Fitting a nanobody to a Pseudovibrio DNA primase

How does a binder cover an oily patch that has polar and charged groups right beside it? That is the problem at this site on DNA primase from Pseudovibrio, where strands and loops mix leucine, cysteine and phenylalanine with asparagine, glutamate, lysine and arginine. Burying nonpolar surface is generally favorable, but polar groups that lose their water need new partners.

The target sequence is: MRRRFKPKPRIAFQRVARSALLHGDAICRQWLPGGKLSGSEYSVKNPRRMDRRAGSFKINIDTGLWCDFATGEGGRDFISLGAYLFSLSQKQAACNLADMIGVDAYE

The starting nanobody is: ELQLVESGGGLVQAGGSLTVSCAASGFTFSDYFMHWSRQAPGKERELVATIDTEGDALYADTVKGRFTISRDNAKNTLYLQMNSLKPEDTAMYYCARDDSDDGEPLYWGQGTQVTVSG

The predicted pose of the binder on its target:
Amino acid sequence: MRRRFKPKPRIAFQRVARSALLHGDAICRQWLPGGKLSGSEYSVKNPRRMDRRAGSFKINIDTGLWCDFATGEGGRDFISLGAYLFSLSQKQAACNLADMIGVDAYE
Amino acid sequence: ELQLVESGGGLVQAGGSLTVSCAASGFTFSDYFMHWSRQAPGKERELVATIDTEGDALYADTVKGRFTISRDNAKNTLYLQMNSLKPEDTAMYYCARDDSDDGEPLYWGQGTQVTVSG
């Protein structure tokens, strides 16, 4: 008797990233307290390094695009931001973000 | 042959406007984050604006509200619209593809000179 192959559940990266956009302000304030919001841009010191200039680390709260203008590092969504900030894999970051915002991480 | 060719630079009066362009070839332009950087004489290169693959952008504080980065993936072209130009914006402007993972400079073109007088 051949065992039936059953694929492991896949992370719904696009759905998690899109759902996070509904919570961009809250995510930024939780992960990066003490930043300043001006329009859609959240500006803060980068906690991953000694950052002497306020506002060199920037996140668009409406899209999740982020960039450290001192180093050139960046990403396109809140999943990659969480992965960067907390040294997580993309999968771990997506799961943690889904838990935080109350959505199912799986397809 | 991977190429980034900047154009549109020139001499402009303070307070004026200018658009620079970057024609990309030899790679799948739509797959890459793109940047504009600039280098003034005697200064280090400065990242000015970044744009992701979907066209969403972020800006350095020194240019926010005055400069707009954009891309046309169908034409493989990156743009920088510069308004309210100041003498301190005088620099060589470089289009850059984000592909440096090891501390090497970003891949960039030859640059286009922008000179703001006044």
């Amino acid at each position: 008797m051949r065992r039936r192959f059953k694929p492991k559940p896949r992370i719904a990266f696009q759905r998690v990233a899109r759902s996070a956009l509904l919570h961009g302000d809250a995510i930024c304030r939780q992960w990066l307290p003490g930043g300043k919001l001006s329009g859609s841009e959240y500006s803060v010191k980068n906690p991953r390094r000694m950052d002497r200039r306020a506002g060199s680390f920037k996140i668009n709260i409406d899209t999740g695009l982020w960039c450290d203008f001192a180093t050139g590092e960046g990403g396109r969504d809140f999943i990659s931001l969480g992965a960067y900030l907390f040294s997580l894999s993309q999968k771990q970051a997506a799961c943690n973000l889904a838990d935080m915002i109350g959505v199912d991480a799986y397809e | 042959e991977l190429q980034l060719v900047e154009s549109g630079g020139g001499l402009v009066q303070a307070g004026g406007s200018l658009t620079v362009s970057c024609a990309a070839s030899g790679f799948t332009f739509s797959d890459y984050f793109m940047h504009w950087s600039r280098q003034a004489p005697g200064k280090e290169r400065e990242l000015v604006a970044t744009i992701d693959t979907e066209g969403d952008a972020l800006y350095a504080d020194t240019v926010k509200g005055r400069f707009t980065i954009s891309r046309d993936n169908a034409k493989n072209t990156l743009y920088l619209q510069m308004n309210s130009l100041k003498p301190e914006d005088t620099a060589m402007y470089y289009c850059a593809r984000d592909d440096s993972d090891d501390g090497e400079p970003l891949y960039w073109g030859q640059g286009t000179q922008v000179t703001v007088s006044g």

All structures and binding effects here are computed, not measured, and may be mistaken. Each round makes one change to the parent sequence, meaning the best design so far. Residues are numbered sequentially along each chain, not by an antibody scheme.

What happens when the nanobody's Leu58 changes to Asp? This leucine, in the CDR2 loop, rests against the target's Glu41, Lys58, Leu65, Trp66, Cys67 and Phe69. Computed binding goes down, and the variant cannot be placed reliably on the target. A short, charged side chain probably suits this largely nonpolar patch poorly, even with a lysine nearby.

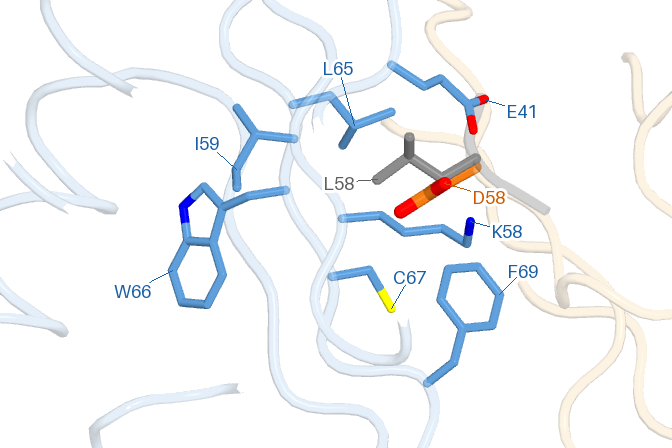
Leu58 to Asp, overlaid on the parent's pose, with the old side chain gray, the new one orange, and target residues including Lys58, Leu65 and Phe69 blue. The close-ups each come from a single predicted structure, whose polar contacts are dashed; the text follows the consensus of the predictions, so the two can differ.

Does it matter if Gly103 changes to Asp? The glycine sits in CDR3 and makes no lasting contact with the target. The prediction is about level, so the parent sequence stays. The aspartate finds no steady partner either, though elsewhere the binder's Asp61 now lies near the like-charged target Glu41.

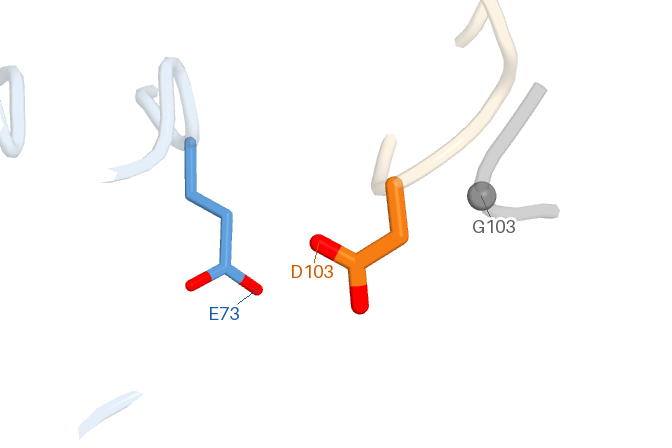
Gly103 to Asp near target Glu73, with the parent overlaid on the new pose.

What about Tyr59 to Leu in CDR2, where the tyrosine only grazes the target's Glu41, Lys58 and Phe69? Computed binding hardly moves, and tyrosine is retained. Leucine brushes the same residues, which suggests that the aromatic ring contributes little here.

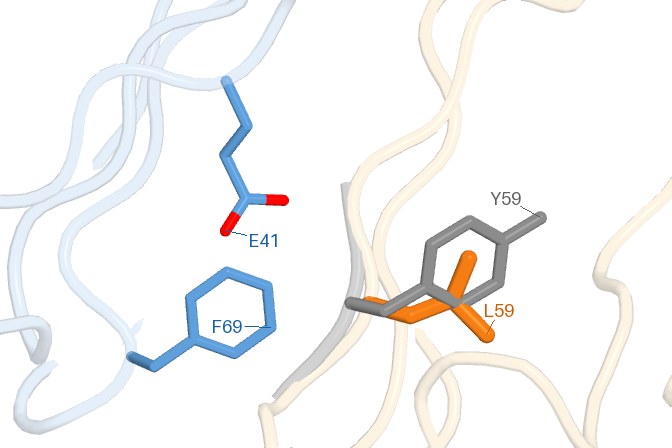
Tyr59 to Leu, with target Glu41 and Phe69.

How does Ala57 to Asp fare? This CDR2 alanine lightly touches the target's Leu65. The variant comes out behind in the prediction, with no dependable binding arrangement. There are no new contacts to interpret, but added bulk and charge beside a leucine may be costly.

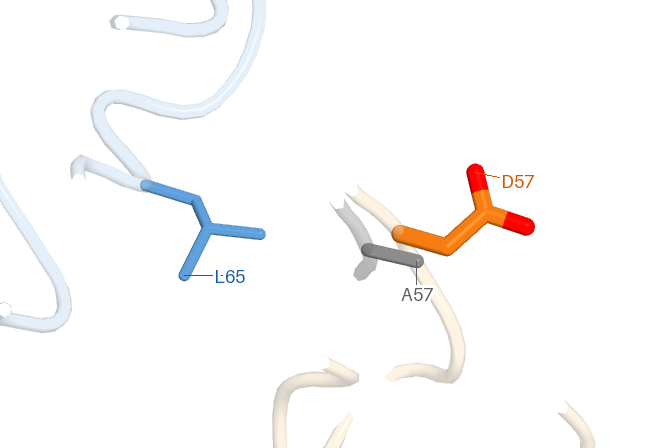
Ala57 to Asp, with target Leu65.

What does shortening an acid do, as in Glu54 to Asp? The CDR2 glutamate lies against the target's Arg76 and forms a salt bridge with it. The two designs roughly tie in the prediction, and glutamate stays. Aspartate has no steady target contact, and the binder's Asp52 loses its packing against target Leu65. The bridge seems to be worth little, as is common for ion pairs exposed to water.

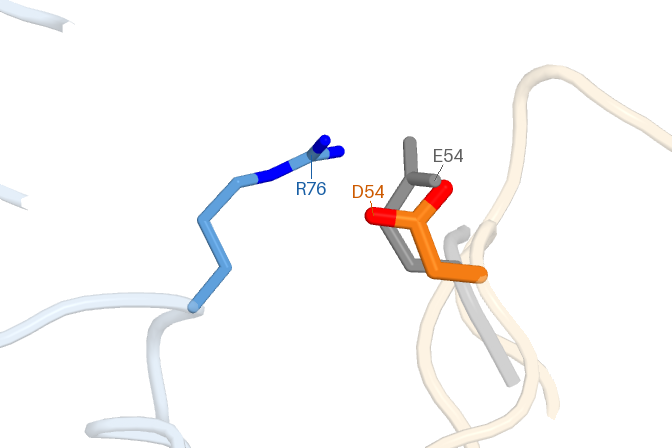
Glu54 to Asp, with target Arg76.

How does the site respond to Leu58 to Phe? The binder's leucine spans the patch around target Leu65, Cys67 and Phe69. Computed binding goes down, and no trustworthy pose emerges. Since phenylalanine is also nonpolar, shape probably matters too: a flat ring may not fit where a branched chain does.

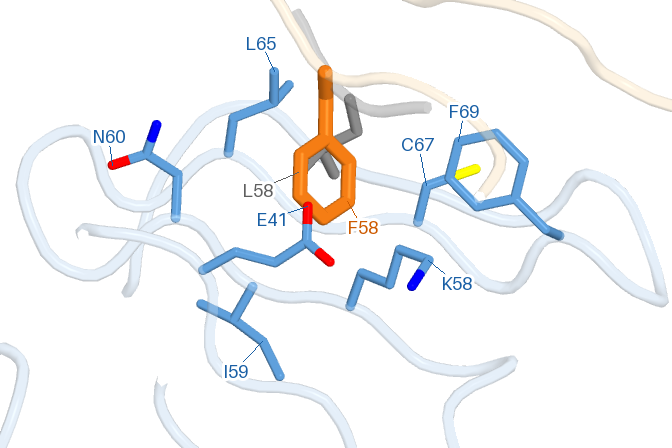
Leu58 to Phe, with target residues including Leu65, Cys67 and Phe69.

What follows from Thr50 to Ile, at a CDR2 position that rests on the target's Cys67? This design comes out ahead in the prediction and becomes the parent sequence. Isoleucine touches the same cysteine. It keeps threonine's branched shape but replaces the hydroxyl with hydrocarbon, likely a better match for a nonpolar, sulfur-containing neighbor.

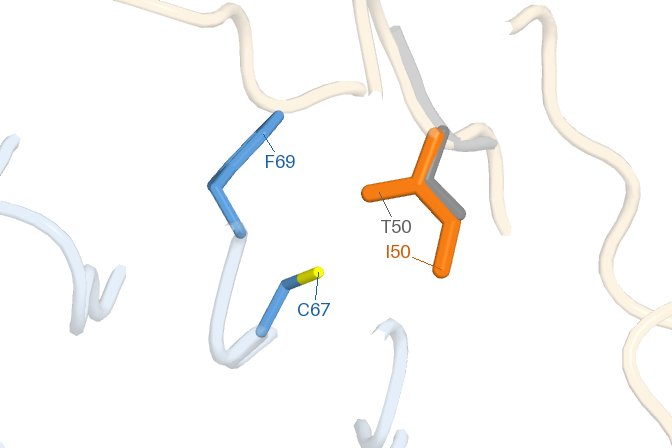
Thr50 to Ile, with target Cys67 and Phe69.

And Asp52 to Thr? In the new parent sequence, this CDR2 aspartate only skims the target's Leu65. Computed binding goes down, and the variant's position on the target is uncertain. So faint a contact does not explain the loss.

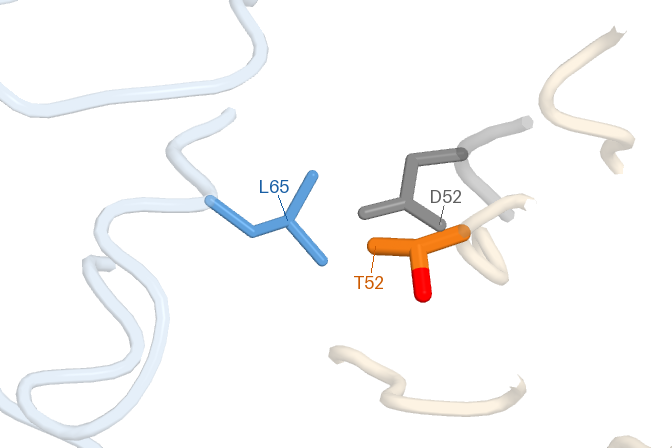
Asp52 to Thr, with target Leu65.

What happens with Asp56 to Gly, which removes a CDR2 side chain lying against the target's Thr63? Computed binding goes up sharply, and the change is carried forward. Glycine itself only brushes target Asn60, Thr63 and Leu65, but its neighbors gain contacts. The binder's Asp52 hydrogen bonds to target Thr63, its Ala57 makes a backbone hydrogen bond to target Asn60, and its Leu58 reaches target Ile59. Glycine's small size and backbone freedom probably let the loop settle closer.

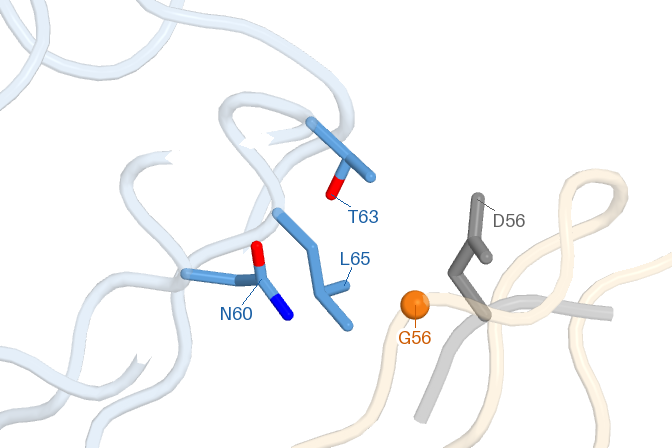
Asp56 to Gly, with target Asn60, Thr63 and Leu65.

Where does Gly56 to Met lead? The binder's glycine is in light contact with target Asn60, Thr63 and Leu65. The variant comes out far behind in the prediction. Methionine lies against Thr63, but the binder's Asp52 and Ala57 lose their hydrogen bonds and its Leu58 no longer reaches target Ile59. The side chain appears to prop the loop away.

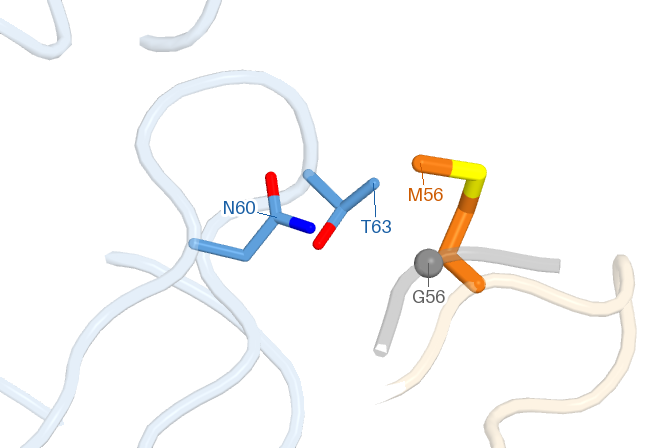
Gly56 to Met, with target Asn60 and Thr63.

What is the effect of Leu58 to Trp? The binder's leucine now touches target Ile59 and Asn60 as well as its original partners. Computed binding goes down steeply, leaving no reliable model of the complex. Tryptophan's double ring is probably too large for such a closely surrounded position.

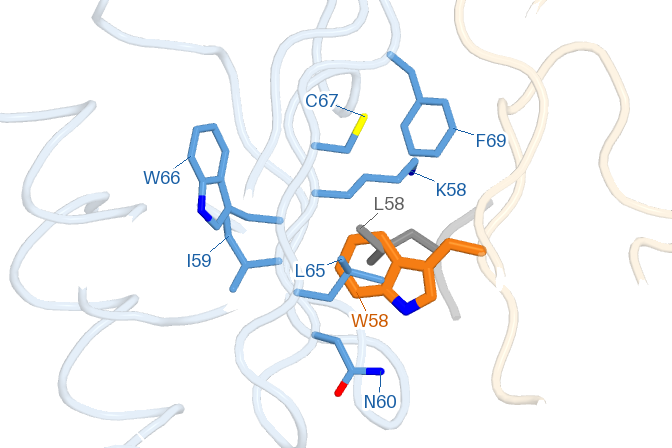
Leu58 to Trp, with target residues including Ile59, Asn60, Leu65 and Phe69.

Over in CDR1, how does Phe33 to Glu compare? The phenylalanine leans on the target's Leu65 and Arg76. Predicted binding is essentially unchanged, and the parent sequence keeps its ring. Glutamate gives up Leu65 but stays against Arg76 and forms a salt bridge with it, so one kind of interaction may offset the other.

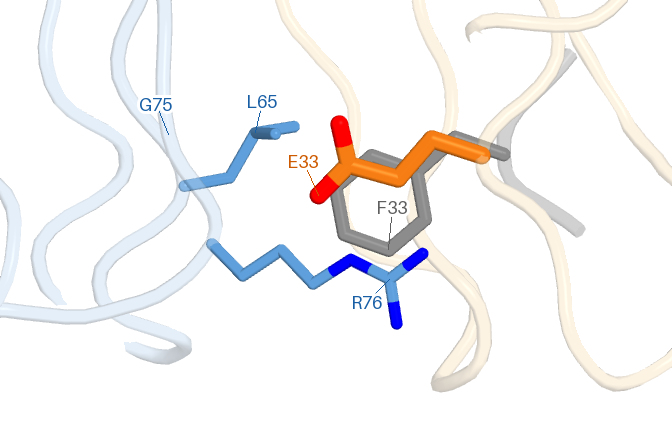
Phe33 to Glu, with target Leu65, Gly75 and Arg76.

What if Gly56 changes to Arg, putting a long, positive side chain where the binder grazes target Asn60, Thr63 and Leu65? The result is far behind in the prediction. Arginine contacts Thr63 and hydrogen bonds to its backbone, yet the same neighboring contacts vanish as with methionine. The new bond apparently cannot repay the loss of a closely seated loop.

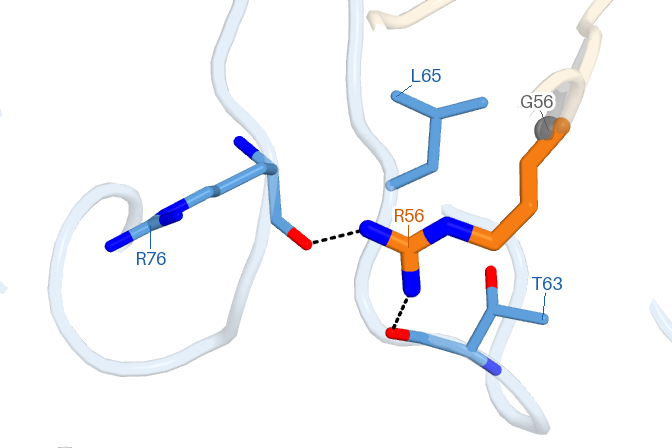
Gly56 to Arg, with target Thr63, Leu65 and Arg76 and the parent overlaid on the new pose.

How does Leu58 to Asp behave in a binder that now carries Ile50 and Gly56? Here the leucine's partners include target Ile59, Asn60, Leu65 and Phe69. Computed binding goes down by a wide margin, again without a settled pose. The loop likely still depends on leucine's nonpolar bulk.

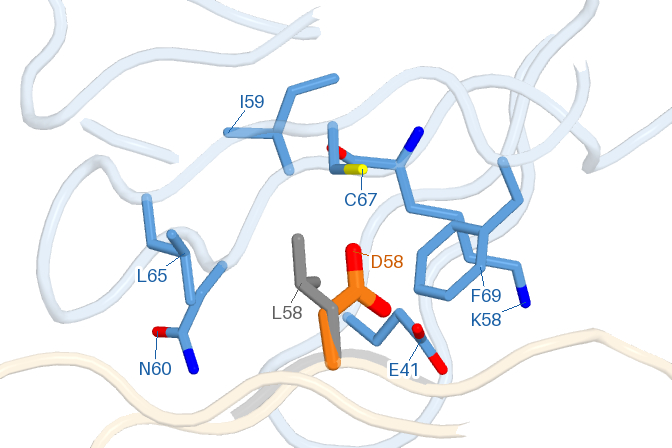
Leu58 to Asp, overlaid on the parent's pose, with target residues including Ile59, Asn60, Leu65 and Phe69.

What does Ser100 to Tyr do? This CDR3 serine has no persistent partner on the target. The variant comes out ahead in the prediction and takes over as the parent sequence. Tyrosine lies against target Gly74 and Gly75, while the binder's Ile50 gains contact with target Phe69. Glycines leave a strand's backbone uncovered, plausibly offering a flat resting place for the ring.

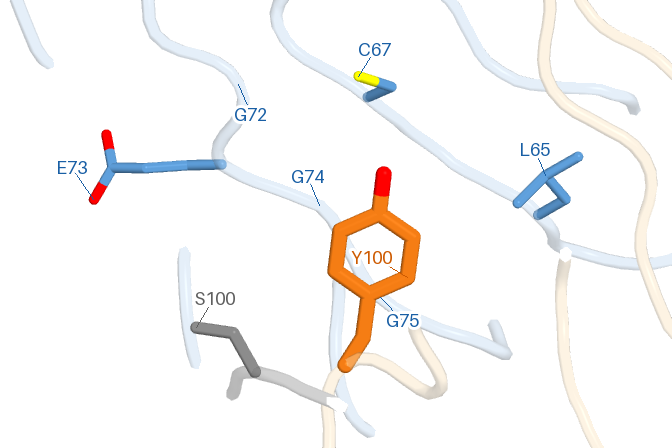
Ser100 to Tyr, with target residues including Glu73, Gly74 and Gly75 and the parent overlaid on the new pose.

How about Asp52 to Trp? The binder's aspartate now hydrogen bonds to target Thr63 and sits against both it and target Leu65. Computed binding goes down heavily. Tryptophan contacts target Arg76 instead, and the binder's Phe33 picks up target Gly75. Meanwhile its Ile50 loses target Phe69, and its Tyr59 loses a backbone hydrogen bond to target Lys58. The large ring seems to shift the interface as well as removing a useful polar contact.

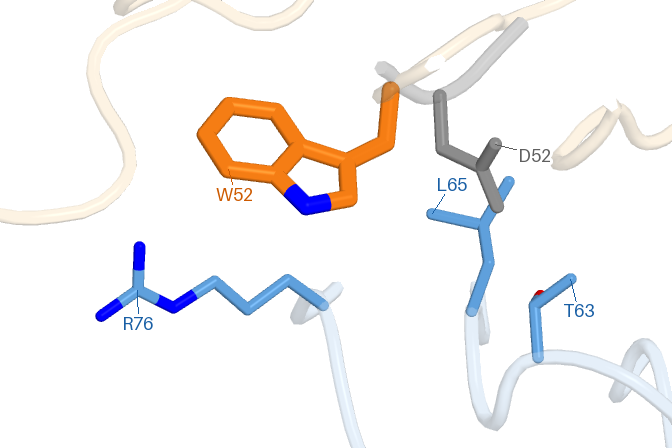
Asp52 to Trp, with target Thr63, Leu65 and Arg76.

What comes of Leu58 to Glu? The binder's leucine touches the target's charged Glu41 and Lys58, along with Ile59, Asn60, Leu65, Trp66 and Phe69. The variant lands far behind in the prediction and has no convincing placement. Glutamate is longer than aspartate, but presumably pays a similar price for burying a charge.

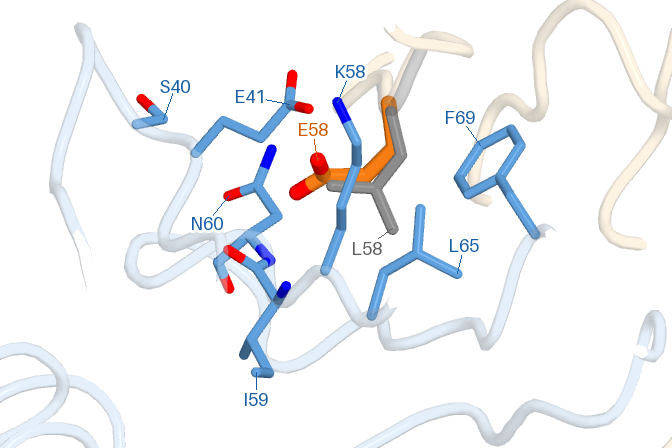
Leu58 to Glu, overlaid on the parent's pose, with target residues including Glu41, Lys58, Leu65 and Phe69.

How does Gly56 to Leu turn out, at the binder position that skims target Asn60, Thr63 and Leu65? Computed binding goes down a long way. Leucine meets Thr63, but the binder's Asp52 loses its hydrogen bond to that residue, and its Ile50 comes off target Leu65 and Phe69. The likely trouble is again a side chain taking up room the loop needs.

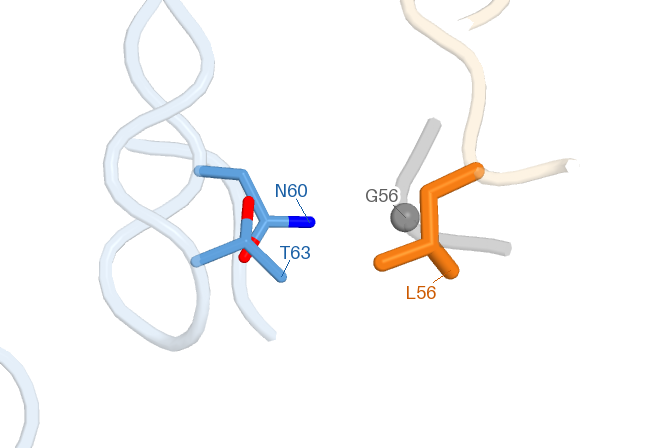
Gly56 to Leu, with target Asn60 and Thr63.

What about Leu58 to Asn, which puts a neutral amide where the binder's leucine meets target Ile59, Leu65, Phe69 and their neighbors? It comes out far behind in the prediction, with no well-defined pose. Asparagine resembles leucine in outline, so polarity even without charge seems to be unwelcome here.

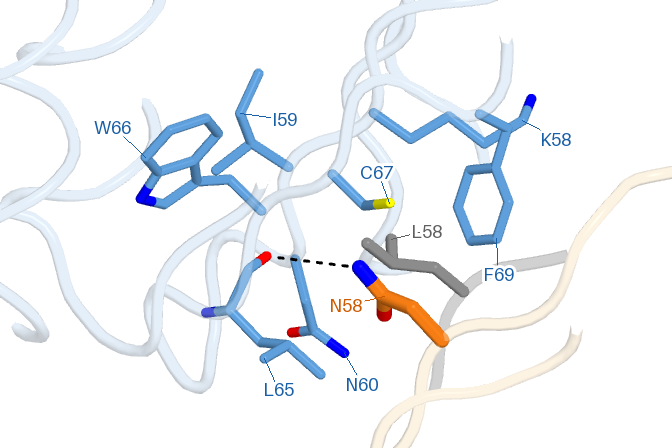
Leu58 to Asn, with target residues including Ile59, Leu65, Trp66 and Phe69.

The best design overall carries Thr50 to Ile, Asp56 to Gly and Ser100 to Tyr. It comes out far ahead of the starting nanobody in the prediction, and its interface is modelled with confidence.

Its sequence is: ELQLVESGGGLVQAGGSLTVSCAASGFTFSDYFMHWSRQAPGKERELVAIIDTEGGALYADTVKGRFTISRDNAKNTLYLQMNSLKPEDTAMYYCARDDYDDGEPLYWGQGTQVTVSG

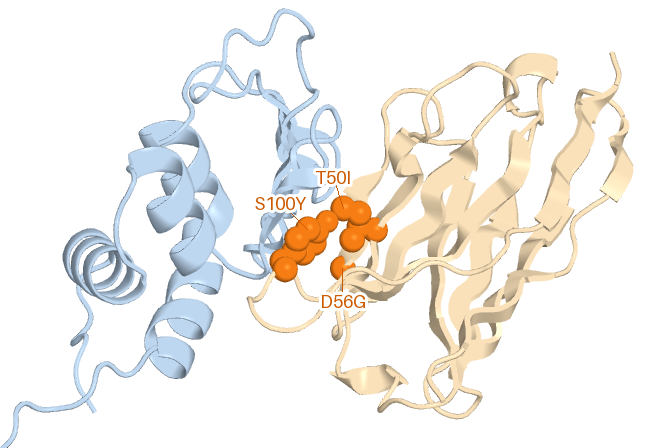
The whole final complex, with the target pale blue, the binder pale orange and the side chains that differ from the start as orange spheres.

For this target, the predictions favor a closely seated CDR2 with a nonpolar center. They favor leucine at binder position 58, against target Ile59, Leu65, Trp66 and Phe69, and isoleucine over threonine at position 50, against target Leu65, Cys67 and Phe69. Glycine at binder position 56 appears to make room for hydrogen bonds from Asp52 to target Thr63 and from the Ala57 backbone to target Asn60. In CDR3, a tyrosine at position 100 extends the interface over target Gly74 and Gly75.

The final model also has salt bridges from the binder's Asp61, Lys64 and Asp101 to the target's Lys58, Glu41 and Arg76, respectively, though no round tests them. Losing a bridge to Arg76 at binder position 54, or gaining one at 33, makes little computed difference, as do the changes tried at 59 and 103.

In the binder, the predictions argue against aromatic, acidic or amide side chains at 58, against every side chain tried at 56, against aspartate at 57, and against replacing Asp52 with threonine or tryptophan. They also favor judging each change by its effect on its neighbors, since a side chain can gain a contact of its own while costing the rest of the loop much more.